# Side-chain replacements in a minibinder against adenylyl-sulfate kinase

The target was adenylyl-sulfate kinase from a Cytophagales bacterium.

Target sequence: MILWIAGQSKSGKTTLAKEFIKRIPDAVHLDGDRMRDTINKDLGLSQSDREENCWRIARLASELESQGKDVIVSVIAPYRELRWDIKRTIDCNFIILQGGMEHPDYPFEYDECACHSSSRNCAN

Starting binder sequence: QLAKEIGYRIVIPEYSKSQVEKGLLSPKQVKRIRKWARSKGDVIVSISVEDARVVLELPEEDRDSSELTEEQKRIILEFVRNFLGFKIEELQ

Here is the predicted structure of the unmutated complex.
């Protein structure tokens, strides 16, 4: 199974991920900052690079799961549509932590905004 | 008290296949989540079945901190174990 802990910088994503790693035997931790220091060192901070970072990590998480691993991901993943696309592509559970430090260039898009056409209570 | 401090929220969209298979947002599961949240005393749960969202408002702490409190971490761990199906060893 894959657990993706998303949220703004300083929301506690990595701290929480470490608590899961302690308690899930043989779980693999994919941390956004660690990935940017290693296999994603070529990526910058543009929107396309932030999306590419998330997709590389999602694909790696899916491969590890296919090998029988539980995977804990701690990555900002700020775009709502990106998180939706990842969920449609890989079977993962998102936990979105609110709080932390908002970045002015890529503010975090929470799932709680805007009415949608599929809701029977969307008459407001 | 007019100004409420908002703790961390956990948002769980239904688009995950494992959430659908677990029936997390069925009336039975919604009742289970709400009963569990009441047992925590200070956890506020908001659930939209149509939007496939569960939002847990945790006890208020310094929300600009990079450190979750031990209580906040324990509550999140319990939720994931009880409702997301992860095999989590002893919560200590």
């Amino acid at each position: 199974m894959i657990l993706w802990i998303a949220g703004q910088s300083k929301s506690g994503k990595t701290t929480l991920a470490k608590e899961f790693i302690k308690r899930i035997p043989d779980a693999v931790h994919l941390d956004g900052d660690r990935m940017r220091d290693t296999i994603n060192k070529d990526l910058g901070l543009s929107q396309s690079d932030r999306e590419e970072n998330c997709w590389r990590i999602a694909r790696l998480a899916s491969e590890l799961e296919s090998q029988g691993k539980d995977v804990i991901v701690s990555v900002i993943a700020p775009y709502r549509e990106l998180r939706w696309d990842i969920k449609r592509t890989i079977d993962c559970n998102f936990i979105i932590l609110q709080g932390g430090m908002e970045h002015p260039d890529y503010p975090f898009e929470y799932d709680e905004c805007a009415c949608h056409s599929s809701s029977r209570n969307c008459a407001n | 008290q007019l100004a409420k401090e908002i703790g961390y929220r956990i948002v769980i969209p239904e688009y995950s296949k494992s959430q659908v298979e677990k029936g997390l947002l069925s009336p039975k599961q919604v009742k289970r989540i709400r009963k569990w949240a009441r047992s925590k005393g200070d956890v506020i749960v908001s659930i939209s079945v149509e939007d496939a969202r569960v939002v847990l408002e945790l006890p208020e702490e310094d929300r600009d901190s990079s450190e979750l409190t031990e209580e906040q971490k324990r509550i999140i761990l319990e939720f994931v174990r009880n409702f997301l199906g992860f095999k989590i060893e002893e919560l200590q």

Every verdict on binding is a prediction drawn from a computed structure; nothing was measured.

## Trial 1: Ile10→Val, Asp51→Arg, Phe86→Arg

With these binder replacements, predicted binding dropped sharply from the starting design, which remained the running best. Loop residue Phe86 had nestled against target Met1, Ile2, Leu3 and Ile24. Arginine's charge probably suited that greasy patch poorly, but the variant could not be placed reliably, and no replacement was tested alone.

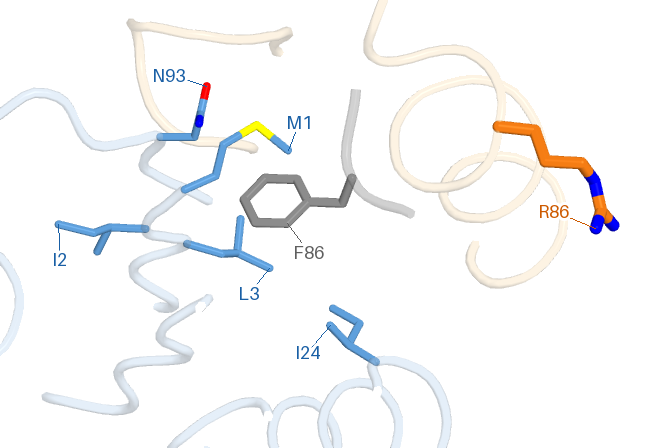
Phe86→Arg overlaid on the earlier pose, with the old side chain gray, the new orange, and target residues including Met1, Leu3 and Ile24 blue. The close-ups each come from a single predicted structure, whose polar contacts are dashed; a bond that most other predictions lack is treated as absent in the text.

## Trial 2: Ser16→Val, Glu50→Trp

This pair was predicted to be strongly unfavorable for binding. Loop residue Glu50 had formed a salt bridge with target Arg120; tryptophan instead met target Glu112 as the binder shifted. Val16 lost serine's faint contact with target Asp91. The new packing may not have repaid the lost charge pairing.

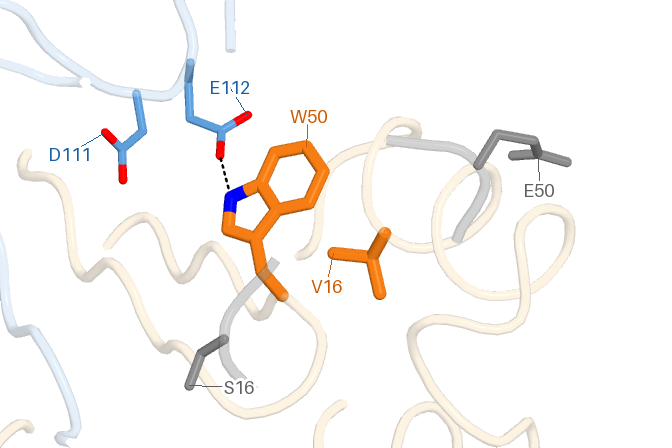
Ser16→Val and Glu50→Trp with target Asp111 and Glu112, the old binder overlaid on the new pose.

## Trial 3: Lys17→Asn, Gly85→Leu

The prediction classed this mutant as strongly affinity-reducing. Both original loop residues had only grazed the target, at Asp91 and Met1 respectively, and no dependable pose emerged. The contacts did not explain the loss, though glycine may have allowed a backbone turn that leucine resisted.

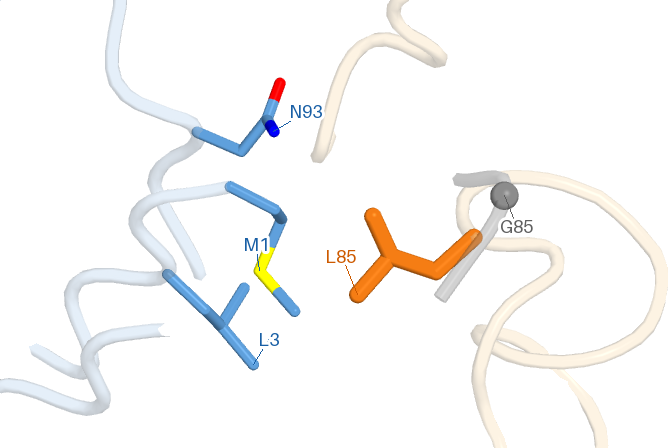
Gly85→Leu with target Met1, Leu3 and Asn93.

## Trial 4: Leu77→Val, Glu89→Ala

Modeled binding fell with these replacements. Leu77, in the binder's third helix, had spanned target Glu19, Phe20 and Arg23; the shorter valine reached only Phe20. Loop residue Ala89 kept the backbone hydrogen bond to target Arg23 but lost Pro25. Thinner packing at either position could have been responsible.

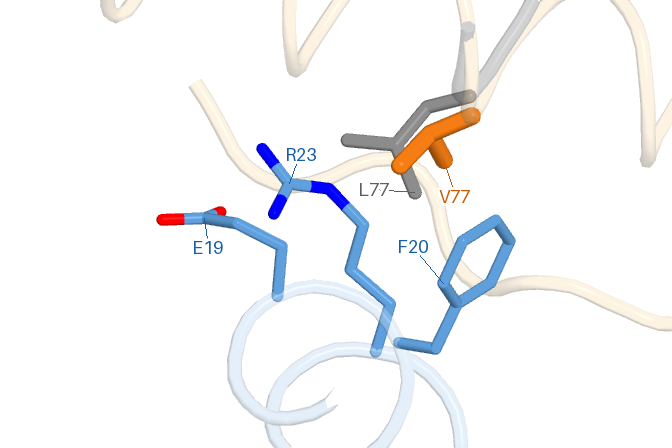
Leu77→Val with target Glu19, Phe20 and Arg23.

## Trial 5: Ile10→Phe, Arg53→Trp, Phe86→Tyr

These replacements were computed to be unfavorable for binding. On the binder's strands, Phe10 gained packing against target Ile95, while Trp53 reached target Trp84 but lost arginine's hydrogen bond to Asp111. Tyr86 hydrogen-bonded to the target backbone at Ile2 and Leu3 but left Ile24. Those bonds perhaps failed to offset burying a hydroxyl.

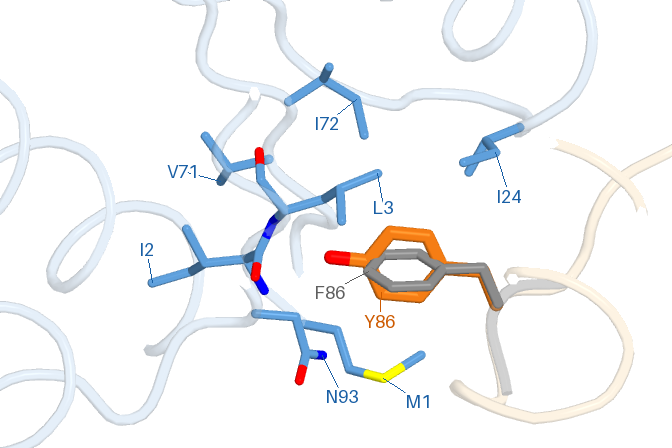
Phe86→Tyr with target residues including Ile2, Leu3 and Ile24.

## Trial 6: Tyr8→Met, Glu50→Asp

This mutant was predicted to be affinity-neutral and was not kept. On the first strand, Tyr8 had hydrogen-bonded to target Ser11 and touched Gln98 and Gly99; methionine merely brushed Ser11. Asp50 lost the salt bridge to target Arg120, suggesting that it was dispensable after all. New packing between binder Ile12 and target Ile95 may have compensated.

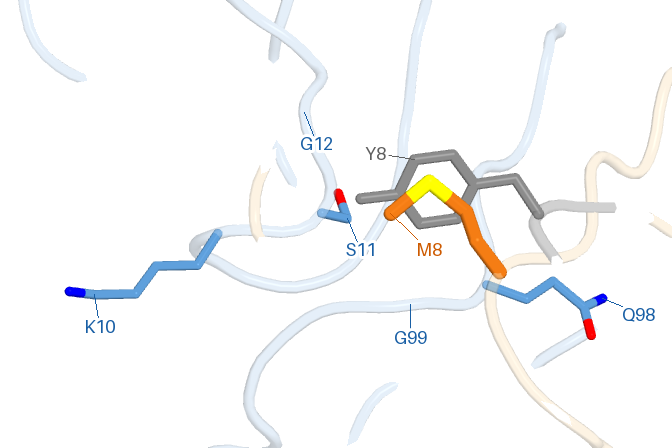
Tyr8→Met with target residues including Ser11, Gln98 and Gly99.

## Trial 7: Arg9→Thr, Pro13→Tyr

Predicted binding rose, and this pair entered the running best. Thr9 gave up arginine's hydrogen bond to target Gln98 and salt bridge to Glu112. However, Tyr13 packed against target Ile95, and binder Ile10 gained a backbone hydrogen bond with target Gln98 as the pose moved. Proline lacks a backbone hydrogen-bond donor, so removing it may have helped the first strand lie along the target.

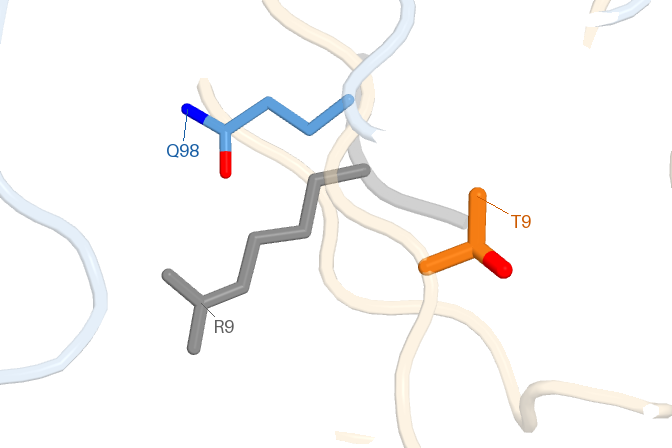
Arg9→Thr with target Gln98, the old binder overlaid on the new pose.

## Trial 8: Val11→Asn, Phe86→Gln

These replacements were strongly unfavorable for predicted binding. Val11 had rested against target Leu97, and Phe86 against target Met1 and Leu3. The variant's placement was uncertain, but polar amides were plausibly poor partners for these hydrophobic surfaces.

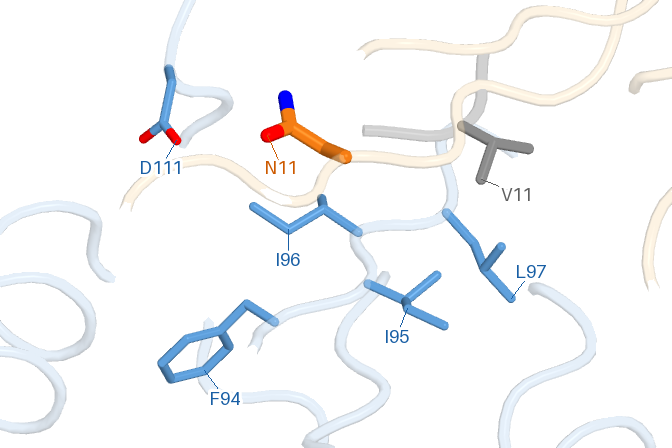
Val11→Asn overlaid on the earlier pose, with target residues including Ile96 and Leu97.

## Trial 9: Lys73→Glu, Lys87→Leu

The mutant was modeled as strongly affinity-reducing. Helix residue Lys73 had formed a salt bridge with target Glu19, whereas glutamate put two negative charges together. Loop residue Leu87 found target Met1, but the binder shifted and lost hydrogen bonds to target Thr15, Asp91 and Asn93. Repulsion was a likely contributor.

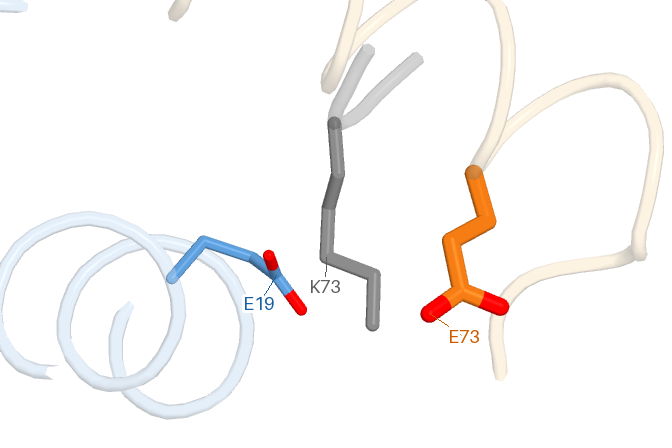
Lys73→Glu with target Glu19, the old binder overlaid on the new pose.

## Trial 10: Lys17→Glu, Leu84→Phe

Computed binding declined with this pair. Glu17 lost a backbone hydrogen bond to target Asp91, another acid. In the third helix, Phe84 packed against target Leu3 and Asn93, but binder Val11 and Tyr13 left target Leu97 and Ile95. The local gain may have cost the strand its fit.

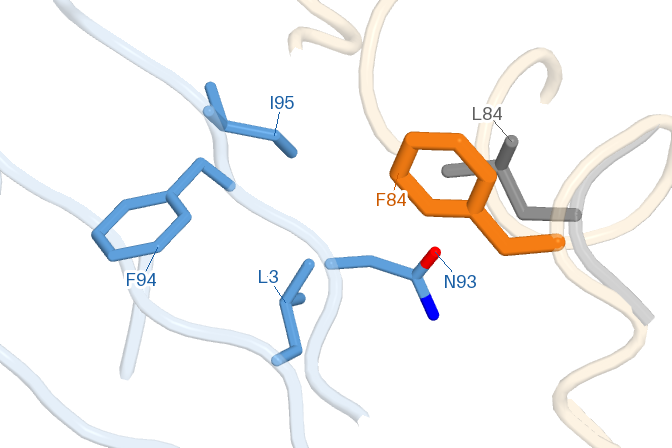
Leu84→Phe with target Leu3, Asn93, Phe94 and Ile95.

## Trial 11: Tyr15→Glu, Leu77→Val

This combination was predicted to be unfavorable for binding. Loop position 15 traded a backbone hydrogen bond to target Lys87 for contact with Arg88. Val77 again lost target Glu19 and Arg23, and binder Ile10 parted from target Gln98. The repeat suggested that leucine's reach mattered.

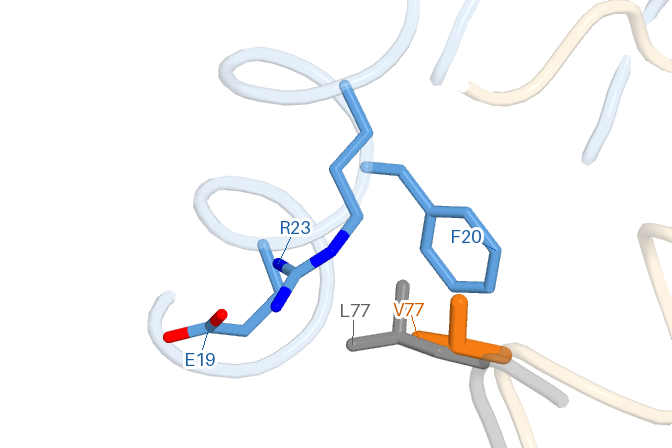
Leu77→Val beside target Glu19, Phe20 and Arg23.

## Trial 12: Val11→Trp, Glu14→Ile

The prediction was affinity-neutral, leaving the running best unchanged. Despite its bulk, Trp11 only skimmed target Ile96 and Leu97. Strand residue Ile14 kept the backbone hydrogen bond with target Phe94 while shedding both a salt bridge to target Lys87 and a like-charge encounter with Asp111. Those effects may have canceled.

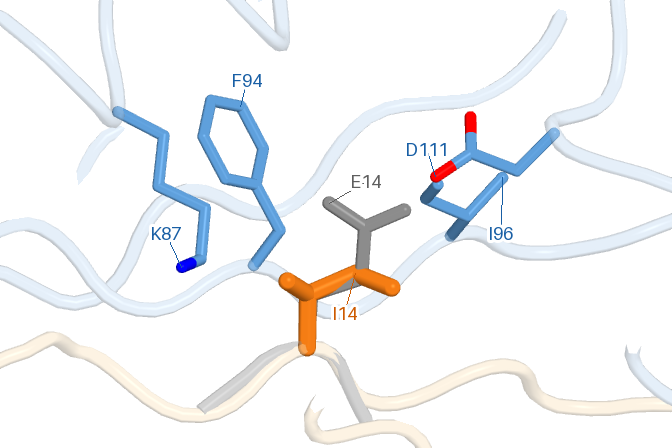
Glu14→Ile with target Lys87, Phe94, Ile96 and Asp111.

## Trial 13: Lys17→Gly, Lys87→Pro

Modeled binding weakened with these loop replacements. Pro87 gained packing against target Ile24 and Asp70, but Gly17 released target Asp91. The shifted binder also lost its Ile10 backbone bond to target Gln98, so scattered losses perhaps outweighed the gains.

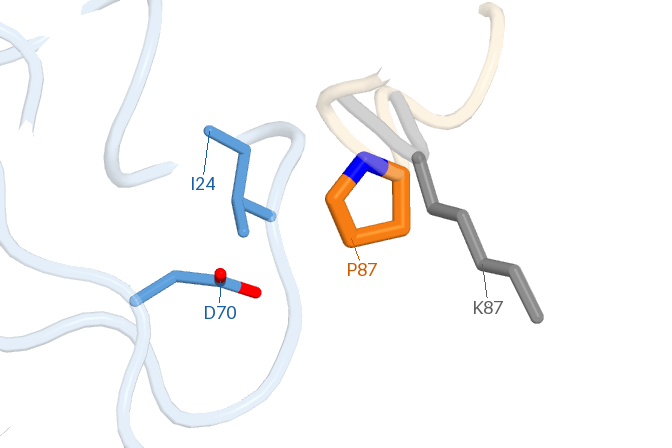
Binder Lys87→Pro with target Ile24 and Asp70.

## Trial 14: Ile10→Leu, Ile76→Glu

This pair was computed to be highly unfavorable for binding, and gave no trustworthy pose. Ile10 had contacted target Gln98, while helix residue Ile76 had covered target Leu16 and Phe20. Burying a carboxylate against those two seemed a likelier problem than the conservative leucine replacement.

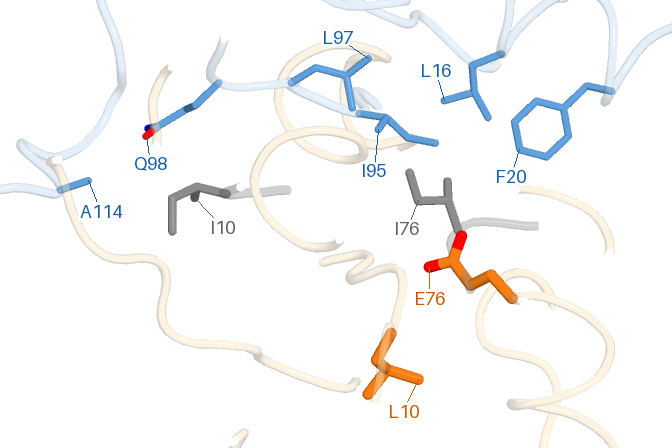
Ile10→Leu and Ile76→Glu overlaid on the earlier pose, with target residues including Leu16, Phe20 and Gln98.

## Trial 15: Val11→Ile, Ser18→Val, Leu77→Val

This mutant's predicted class was strongly affinity-reducing. Ile11 gained packing and a backbone hydrogen bond with target Ile96. However, loop residue Val18, lacking serine's hydroxyl, lost both hydrogen bonds to target Asp91, and Val77 again reached only target Phe20. The two losses may have compounded.

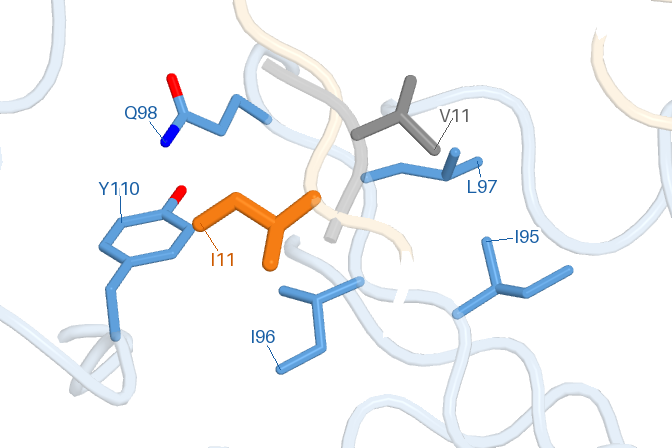
Val11→Ile with target residues including Ile96 and Leu97.

## Trial 16: Glu14→Leu, Tyr15→Ser

Predicted binding improved, and both replacements joined the running best. In a shifted pose, Leu14 made a backbone hydrogen bond to target Lys87, and glutamate's charge no longer faced target Asp111. Ser15 settled against target Asp91, Cys92 and Asn93, bonding to the last through its backbone. Because removing that charge had brought no net gain in trial 12, the smaller residue at position 15 may have mattered.

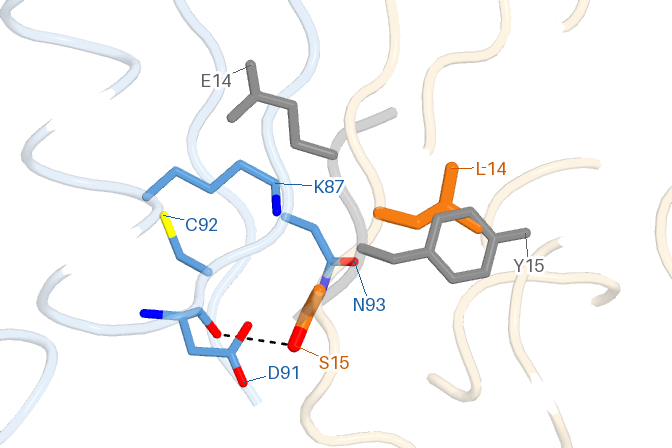
Glu14→Leu and Tyr15→Ser with target Lys87, Asp91, Cys92 and Asn93, the old binder overlaid on the new pose.

## Trial 17: Ser15→Asn, Lys17→Arg, Val20→Asp

These loop replacements were favorable for predicted binding and were kept. Asn15 retained serine's contacts and added a hydrogen bond to the backbone of target Asp91. Arg17 reached target Met1, giving up lysine's salt bridge to target Glu65 and packing against Asp91. Position 20 made no lasting contact before or after. The amide's extra bond plausibly helped, though it was not tested alone.

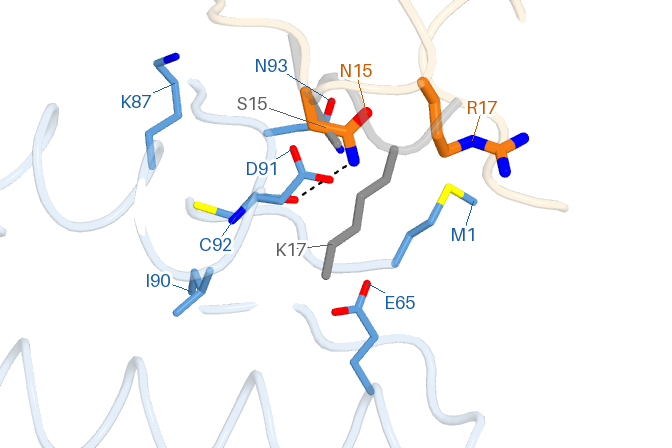
Ser15→Asn and Lys17→Arg with target residues including Met1, Glu65, Asp91 and Asn93.

## The resulting design

The best design came from trial 17 and had a confidently modeled interface, with predicted binding far better than at the start. It carried Arg9→Thr, Pro13→Tyr, Glu14→Leu, Tyr15→Asn, Lys17→Arg and Val20→Asp.

Final binder sequence: QLAKEIGYTIVIYLNSRSQDEKGLLSPKQVKRIRKWARSKGDVIVSISVEDARVVLELPEEDRDSSELTEEQKRIILEFVRNFLGFKIEELQ

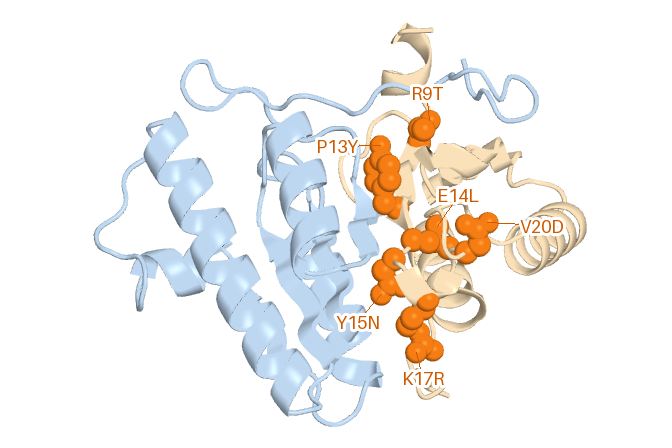
The final complex, with the target pale blue, the binder pale orange and the replaced side chains as orange spheres.

## What this target wants

The predictions favored a binder strand paired with the target's backbone: Val11 with target Ile96, and aromatic Tyr13 with target Phe94, while binder Ile12 covered target Ile95. Just beyond, compact polar residues, Asn15 and Ser16, suited the target's Asp91–Asn93 stretch.

They also favored keeping hydrophobic Ile76, Leu77, Val80, Phe86 and Ile88 over the target's Leu3, Leu16, Phe20 and Ile24, with positive Lys73 opposite target Glu19.

Replacements to avoid, though always tested alongside others, were more polar residues at binder position 86, acids at 73 or 76, valine at 77, and possibly bulk at 85. Added local contacts often failed to improve predicted binding when the rest of the interface slipped.